# Side-chain swaps in a nanobody designed against UPF0102 protein H8F25_02595

The target was UPF0102 protein H8F25_02595 from Cyanobacteriota.

Target sequence, possibly a single domain: MRTAQQRQGDWAEQRALRLLRQRGWRLLDRQWRCRWGELDLVLRKGQRLLLVEVKARRPGACDGGGLAALRGEKRLRLARSWACWLAAHPDWQRSPVEMVAALVPLPPARLPVRWIRLEG

Starting nanobody, numbered sequentially along the chain: EVQLVESGGGLVQPGGSLRLSCAASGFTLIFYFMSWVRQAPGKGLEWIGRISTGGGADYNPSLESLVTISRDNSKNTLYLQMNSLRAEDTATYYCARLTFSSLSDKLIFYMDVWGQGTTVTVSS

A model of the two together, with the target as the first chain:
């Protein structure tokens, strides 16, 4: 049985994905797993790739928590997971990637999704 | 802090070979295209080439037969192999991190982080 936290994460991913599709991005992979970790969303638009880490946020949550998650060991696991993804997808090895965090407010909040470009 | 440090420069005889290194810190190389640029004494910058995140490279056509760019993502290091060096290859060699602009329908790269450079002198 999925927990409330897992359902909230899935909801947040679907909201982020819908907004990205409306802006012309096409999904390549979702919750893609390798030995080093998991990539939330990988999308393409033309020759460009977007790697999206999705964070569901309750009202009043501190935004710094999302950025802190990409420091230290988490950053290393993301880099290794990305290397695995590229190795498994040779057609995309010449495509540049942008990384973003999508901070998705959970109901009852009605704020827009906040998109933060991440430094790898 | 984001930093690029080139090394491996020095004096080399004409016809010789040299491998330059570019150590990246403060960021993870796998997420970025990277480039090499050189500047001969008294001249402007000359683009050597770039390498994609997956390892494919594009080169200045005038240099394509003389250089090879590679990367070792596990060591967070970029390389430039140069062969059959001539006096005209005397220059300071820089690595640079590429990013791209979202302002255009076209993919346009620019160099947002530069190293300090390493000097190669080709002389008998």
């Amino acid at each position: 049985m999925r927990t409330a936290q897992q359902r909230q994460g899935d909801w947040a991913e679907q909201r982020a994905l819908r907004l990205l599709r409306q802006r012309g991005w096409r999904l390549l992979d979702r919750q893609w797993r390798c030995r080093w970790g998991e990539l939330d969303l990988v999308l393409r638009k033309g020759q460009r790739l977007l790697l999206v880490e999705v964070k569901a946020r309750r009202p009043g949550a501190c935004d710094g928590g999302g950025l802190a998650a990409l420091r230290g060991e988490k950053r290393l696991r993301l880099a290794r997971s990305w290397a695995c993804w590229l190795a498994a997808h040779p057609d995309w090895q010449r495509s540049p990637v942008e990384m973003v965090a999508a901070l998705v407010p959970l109901p009852p909040a009605r704020l827009p999704v906040r998109w933060i470009r991440l430094e790898g | 802090e984001v930093q690029l440090v080139e090394s491996g420069g020095g004096l080399v005889q004409p016809g010789g070979s040299l491998r330059l290194s570019c150590a990246a810190s403060g960021f993870t190389l796998i997420f970025y295209f990277m480039s090499w640029v050189r500047q001969a004494p008294g001249k402007g910058l000359e683009w050597i080439g770039r390498i994609s995140t997956g390892g494919g490279a594009d080169y200045n056509p005038s240099l394509e037969s003389l250089v090879t760019i590679s990367r070792d993502n596990s060591k967070n290091t970029l390389y430039l192999q140069m062969n059959s060096l001539r006096a005209e290859d005397t220059a300071t060699y820089y690595c640079a991190r590429l990013t791209f602009s979202s302002l255009s329908d076209k993919l346009i790269f620019y160099m947002d982080v530069w190293g300090q450079g390493t000097t190669v002198t080709v002389s008998s």

All structures and binding outcomes below are computed predictions, with no experimental measurements behind them.

## CDR1 and the target's helical face

The first mutant carried Ile30→Phe, at a binder position that rested against target Ala79, Trp82, Ala83 and Leu86. With this swap installed, the nanobody was predicted to be a far inferior binder to the starting design. No reliable pose emerged, so the new contacts were unknown. The rigid ring may have been too bulky for this helical patch.

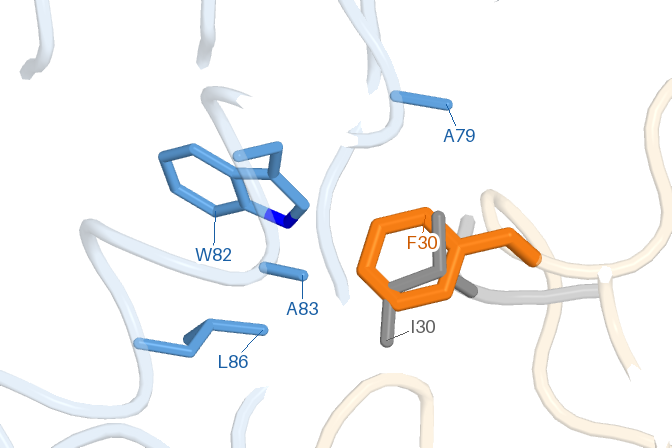
Ile30→Phe, with the old side chain in gray, the new one in orange, and target Ala79, Trp82, Ala83 and Leu86 in blue. Here and below, any dashes link polar atoms that lie close in one sampled model; some don't hold up in repeat predictions, and the text doesn't count them.

Ile30→Leu replaced the same helix-facing isoleucine with its isomer. For this swap, predicted binding to the target was much lower, and the nanobody could not be placed with confidence. Because leucine matches isoleucine in size and hydrophobicity, the patch probably depended on shape, including isoleucine's branch near the backbone.

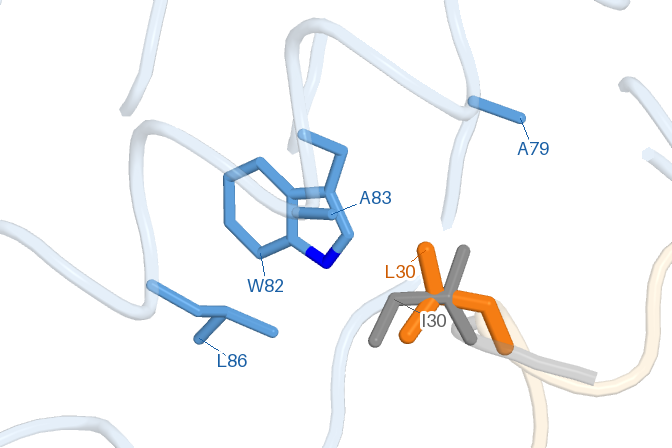
Ile30→Leu beside target Ala79, Trp82, Ala83 and Leu86.

Thr28→Ser removed a methyl group from a residue that touched target Ala79 and hydrogen-bonded to the Gly120 backbone through both its main chain and its side chain. The swap pushed predicted binding upward. Ser28 retained only the main-chain bond, while in CDR3, binder Ser102 gained a hydrogen bond to target Glu98. The local contacts did not explain the gain, although a smaller residue may have let the loops settle differently. This mutant became the working design.

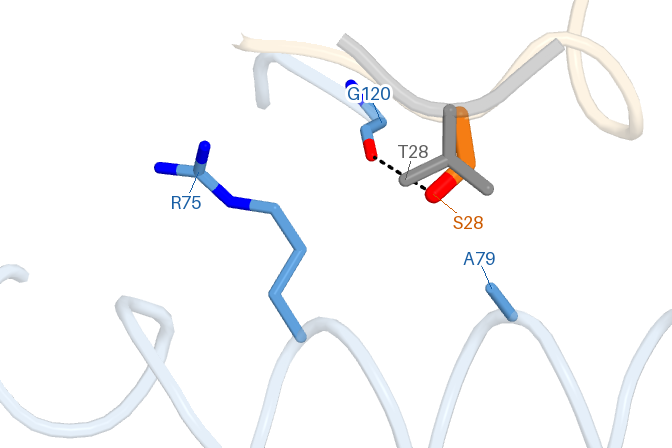
Thr28→Ser with target Arg75, Ala79 and Gly120.

## The target's strands and flanking surfaces

Phe100→Trp enlarged a CDR3 ring that lay against target Arg48, Pro96, Val97 and Glu98, at a position whose backbone bonded to target Arg117. For this mutant, the computed strength of binding shrank relative to the working design. Trp100 kept the other contacts but lost Val97 and the Arg117 bond, suggesting that the larger indole seated less well.

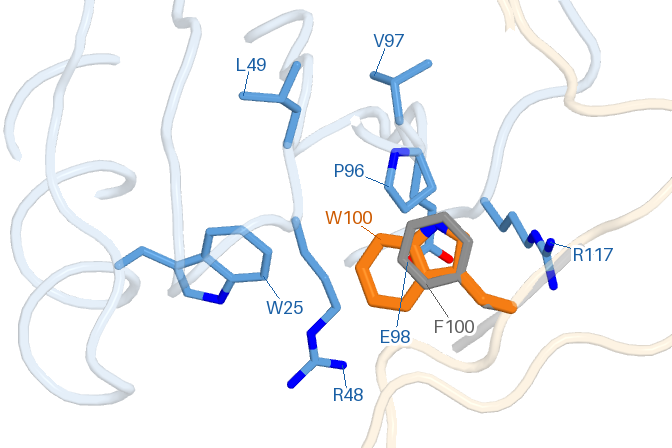
Phe100→Trp among target Arg48, Pro96, Val97, Glu98 and Arg117.

The next mutant combined Phe33→Leu with Asp105→Lys. Binder Phe33 had covered target Arg94, Ser95 and Pro96, whereas Asp105 only grazed target Lys45 and Arg48. Carrying both swaps, the modelled complex appeared far less stable than that of the working design. Leu33 reached only Pro96, Lys105 found no lasting partner, and binder Phe100 lost its contact with Arg48. Reduced coverage of the loop and a positive charge near basic target residues were both plausible causes.

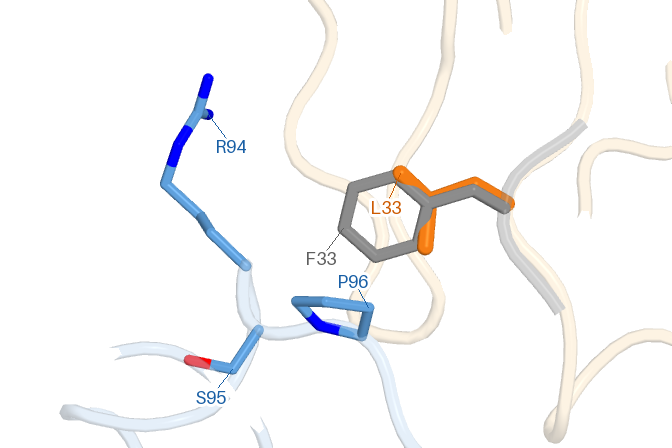
Phe33→Leu against target Arg94, Ser95 and Pro96.

Arg97→His altered the CDR3 residue that formed a salt bridge with target Glu119. With histidine installed, the nanobody was expected to be a much poorer binder. Its position on the target was uncertain. Histidine is shorter than arginine and mostly neutral, so it probably could not sustain the charge pair.

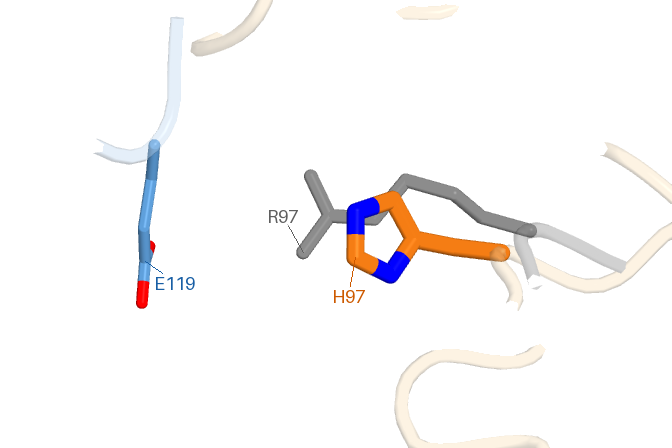
Arg97→His near target Glu119.

Ile30→Asp was paired with Ala57→Gln. The isoleucine sat on the target helix around Trp82, and the CDR2 alanine brushed target Arg94. For this pair, computed binding was far lower, and no dependable pose was found. The cost of burying a carboxylate on a nonpolar patch was a likely cause, consistent with the earlier sensitivity of position 30, but a contribution from Gln57 could not be excluded.

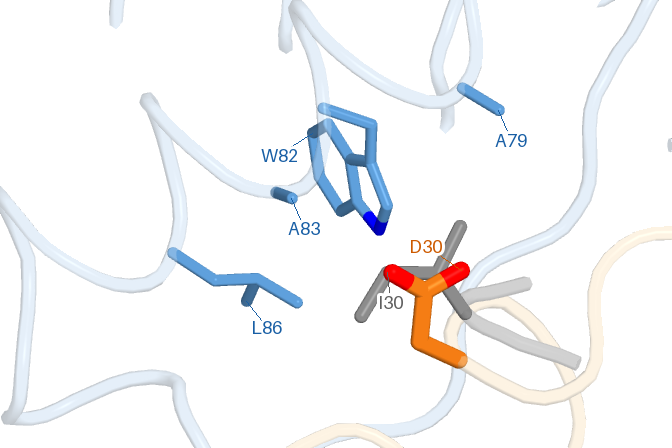
Ile30→Asp, overlaid on the earlier design's pose, with target Ala79, Trp82, Ala83 and Leu86.

Ser52→Thr and Ser102→Trp were introduced together. In CDR2, Ser52 touched target Arg94 and bonded to the Gln93 backbone; in CDR3, Ser102 touched target Trp25 and hydrogen-bonded to Glu98. The swaps moved predicted binding upward. Thr52 kept only the Arg94 contact, while Trp102 spread over target Leu50, Glu98, Val100 and Trp115. Binder Thr99 gained a hydrogen bond to Glu98, and binder Asp112 formed a salt bridge with target Arg117, which lost its bond to binder Phe100.

Burial of a largely hydrophobic strand surface by the indole seemed the likeliest benefit, although neither swap was tested alone. Both joined Ser28 in the working design.

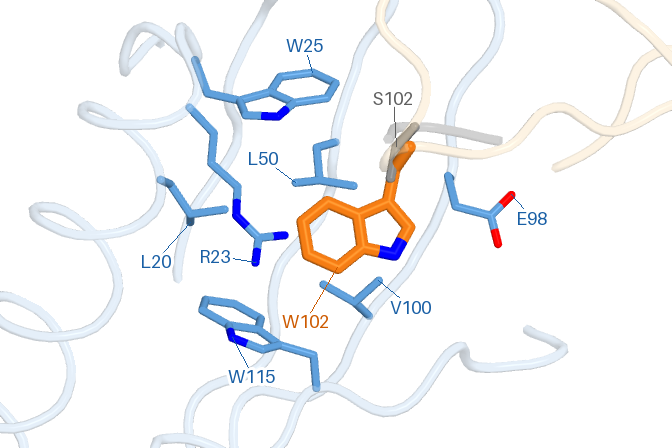
Ser102→Trp with target Trp25, Leu50, Glu98, Val100 and Trp115.

Phe100→Tyr came with Ser104→Ala. The phenylalanine contacted target Arg48 and Pro96 through Glu98, and the serine's backbone bonded to Arg48. For this mutant, the predicted strength of binding declined. Tyr100 hydrogen-bonded to the backbone of target Val97 and Glu98 but left Arg48, and Ala104 made no persistent contact. Binder Ser101 also lost its bond to Arg48, and binder Thr99 lost its bonds to target Glu98 and Arg117. These losses apparently outweighed new contacts from binder Thr52, Thr53 and Trp102 to target Gln93, Ser95 and Gln47, respectively.

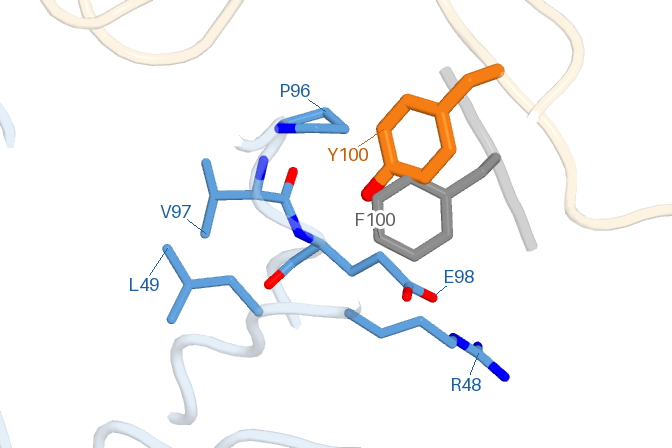
Phe100→Tyr beside target Arg48, Leu49, Pro96, Val97 and Glu98.

Asp58→Tyr and Phe100→Ile replaced the CDR2 salt-bridge partner of target Arg94 and the ring lying against target Arg48 and Pro96 through Glu98. With these swaps, the computed complex appeared much less stable than that of the working design. No trustworthy arrangement of the chains emerged. Removal of the charge, of the flat aromatic face, or of both could have been responsible.

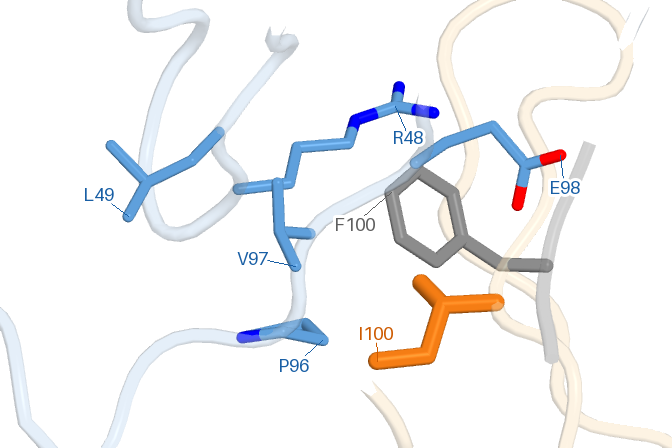
Phe100→Ile, superimposed on the earlier design's pose, with target Arg48, Pro96, Val97 and Glu98.

Asp58→Asn neutralized the same partner of target Arg94, while Trp102→Phe reduced the ring covering target Leu50, Glu98, Val100 and Trp115. With both installed, the nanobody was predicted to be a far inferior binder. The pose shifted, and neither new residue held a consistent contact. Binder Ile30 also came away from target Ala79 and Leu86, and binder Thr99 lost its bond to Glu98. One or both of the replaced residues probably helped to orient the whole nanobody.

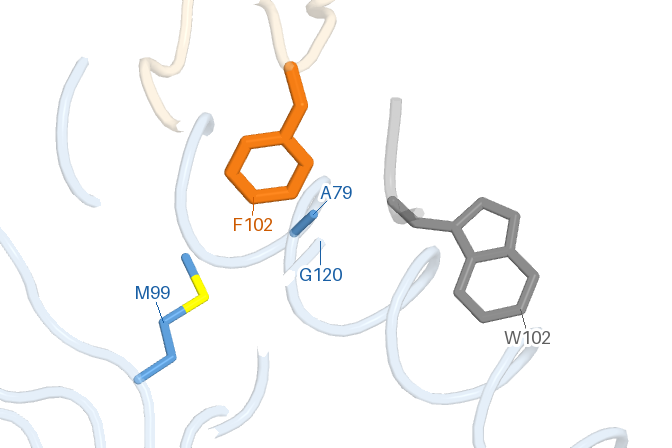
Trp102→Phe, with the old binder laid onto the new pose, near target Ala79, Met99 and Gly120.

## The hydrophobic site around target Trp82 and the Gln93 contact

Phe31→His changed a CDR1 ring nestled among target Leu78, Ala79, Trp82, Val97, Met99 and Gly120. For this swap, modelled binding was much lower, and the new contacts could not be assigned reliably. The smaller, polar imidazole was probably a poor match for this mostly nonpolar site between helix and strand.

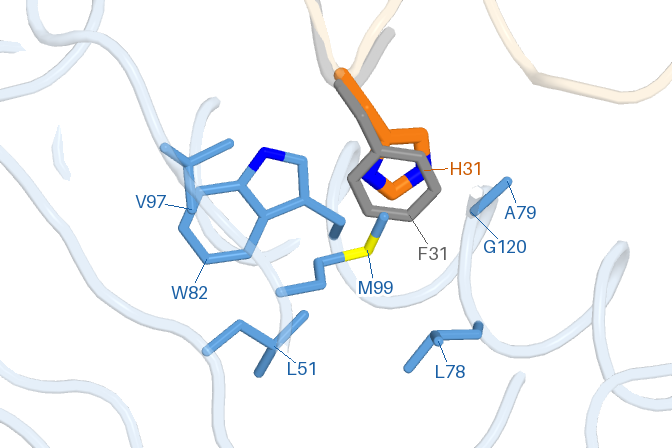
Phe31→His, overlaid on the earlier design's pose, among target Leu78, Ala79, Trp82, Val97 and Met99.

Phe31→Tyr added a hydroxyl to that ring, and the accompanying Tyr32→Arg replaced a residue hydrogen-bonded to the backbone of target Glu119. Together they drove predicted binding sharply downward, leaving no well-defined pose. The hydroxyl may have been hard to accommodate in nonpolar surroundings, or the arginine may have disturbed contacts at the end of the target chain. The two effects could not be separated.

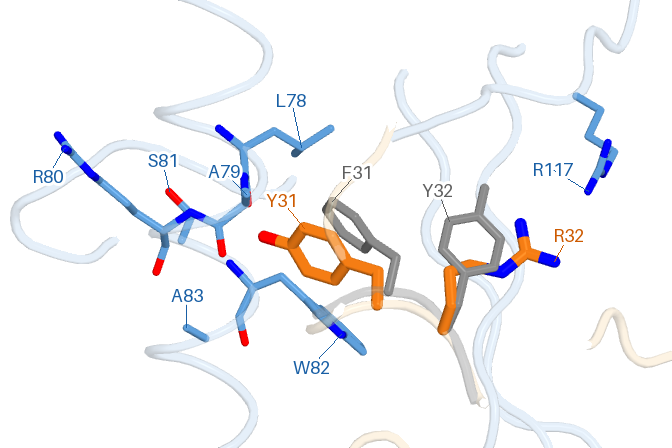
Phe31→Tyr and Tyr32→Arg, placed on the earlier design's pose, with target Leu78 through Ala83 and Arg117.

Gly54→Ser was combined with Leu103→Ile. The CDR2 glycine shared a main-chain hydrogen bond with target Gln93, while the CDR3 leucine made only glancing contact with target Arg23. For this mutant, the expected strength of binding shrank greatly, and the binding geometry was unresolved. Glycine permits backbone angles that serine disfavors, so the CDR2 turn may have been strained, though Ile103 could also have affected its own loop.

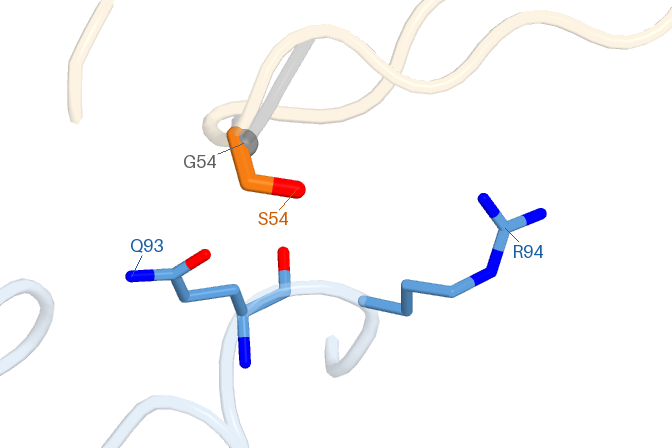
Gly54→Ser, superimposed on the earlier design's pose, beside target Gln93 and Arg94.

## Packing around target Pro96 and Val97

Phe100→Tyr was next paired with Phe109→Leu. Both old rings touched target Pro96, and Phe100 also met target Arg48, Val97 and Glu98. Carrying these swaps, the modelled complex appeared more stable than that of the working design. Tyr100 preserved all of that packing and added a hydrogen bond to the backbone of target Leu49, while Leu109 still reached Pro96.

Gaining a polar bond without sacrificing packing plausibly helped. However, the same tyrosine had accompanied a predicted loss alongside Ala104, so its value probably depended on the surrounding loop, and Leu109 may have contributed in its own right. Both swaps entered the working design.

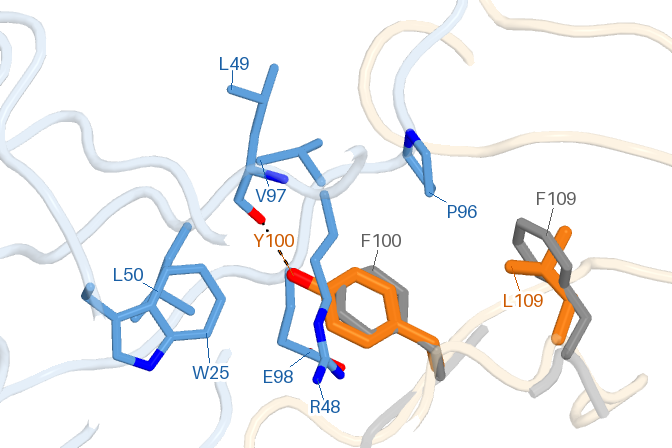
Phe100→Tyr and Phe109→Leu with target Arg48, Leu49, Pro96, Val97 and Glu98.

Phe31→Val replaced the CDR1 ring that reached from Leu78, Ala79 and Trp82 on the target helix to Val97 and Met99 on the strand. With valine installed, the nanobody was predicted to be a much weaker binder. It adopted no convincing pose. Valine is nonpolar but was probably too short to fill the site, which appeared to need bulk as well as hydrophobicity.

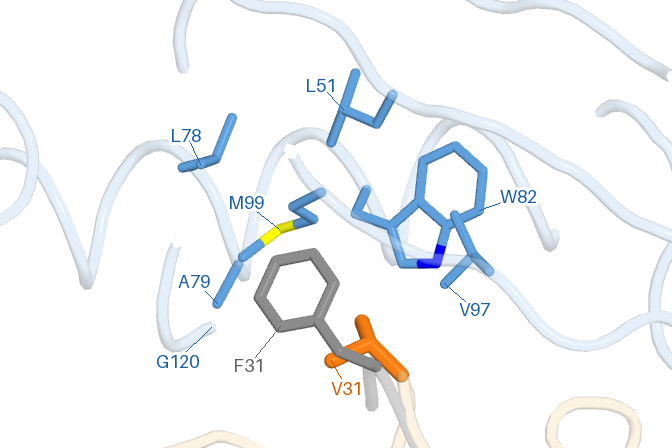
Phe31→Val, overlaid on the earlier design's pose, among target Leu78, Ala79, Trp82, Val97 and Met99.

Tyr100→His and Leu107→Met changed two residues lying against target Arg48 and Pro96; the tyrosine also touched target Val97 and Glu98 and bonded to Leu49. For this pair, computed binding was lower. Met107 retained the leucine's contacts, but His100 touched only Pro96. Binder Leu109 also lost Pro96, and binder Tyr32 moved its hydrogen bond from the backbone of target Gly120 to that of Glu119. Reduced contact at position 100 was the likelier cause, although it was not isolated.

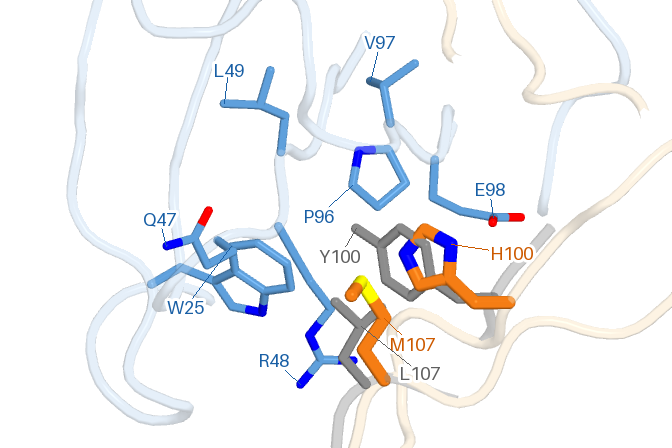
Tyr100→His and Leu107→Met near target Arg48, Leu49, Pro96, Val97 and Glu98.

Leu109→Thr and Asp112→Trp altered a nonpolar contact with target Pro96 and a salt bridge with target Arg117. The pair pushed predicted binding steeply downward. Neither new residue engaged the target consistently, and binder Tyr32, Thr99 and Tyr100 lost contacts with target Gly120, Glu98 and Arg48, respectively. New CDR2 hydrogen bonds to the target backbone and contact between binder Trp102 and Arg48 apparently could not offset the lost packing and charge pairing.

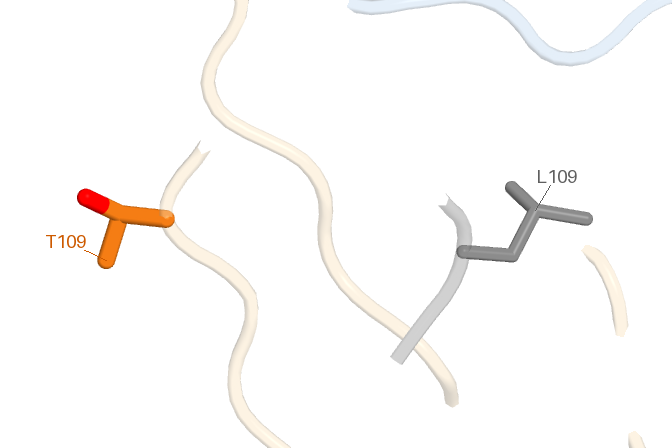
Leu109→Thr, with the old binder laid onto the new pose and no target residues drawn.

## The complete interface

The best design carried Thr28→Ser, Ser52→Thr, Phe100→Tyr, Ser102→Trp and Phe109→Leu. It was predicted to bind far better than the starting nanobody, and its interface was modelled with confidence.

Final nanobody sequence: EVQLVESGGGLVQPGGSLRLSCAASGFSLIFYFMSWVRQAPGKGLEWIGRITTGGGADYNPSLESLVTISRDNSKNTLYLQMNSLRAEDTATYYCARLTYSWLSDKLILYMDVWGQGTTVTVSS

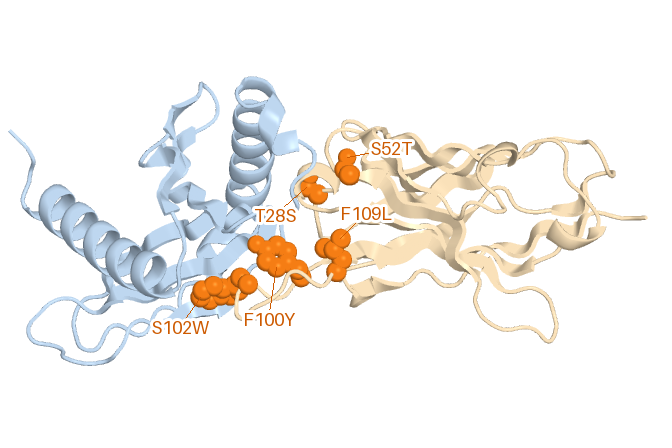
The whole final complex, with the target in pale blue, the binder in pale orange and side chains that differ from the start as orange spheres.

Against this target, the predictions favored closely fitted nonpolar side chains in CDR1: isoleucine at position 30 on the helix, and phenylalanine at 31 between helix and strand. Serine was preferred to threonine at 28. In CDR3, they favored Arg97 opposite target Glu119. Each of these preferences was supported by a single-swap mutant.

Paired swaps gave less direct support to a large aromatic residue at binder position 102, covering target Leu50, Val100 and Trp115, and to a six-membered aromatic ring at 100, best as tyrosine alongside Leu109. The favored design also kept binder Phe33 and Leu107 against target Pro96, Gly54 beside target Gln93, Ser104 bonded through its backbone to target Arg48, and Asp112 paired with target Arg117. Binder Asp58 was retained too, although its salt bridge was not among the final contacts.

The predictions disfavored reshaping or adding polarity to binder positions 30 and 31, even through a swap as conservative as isoleucine to leucine. They also disfavored tryptophan at 100, and mutants that shrank the aromatic side chains at 33, 100 or 102 or removed the charges at 58, 97 or 112.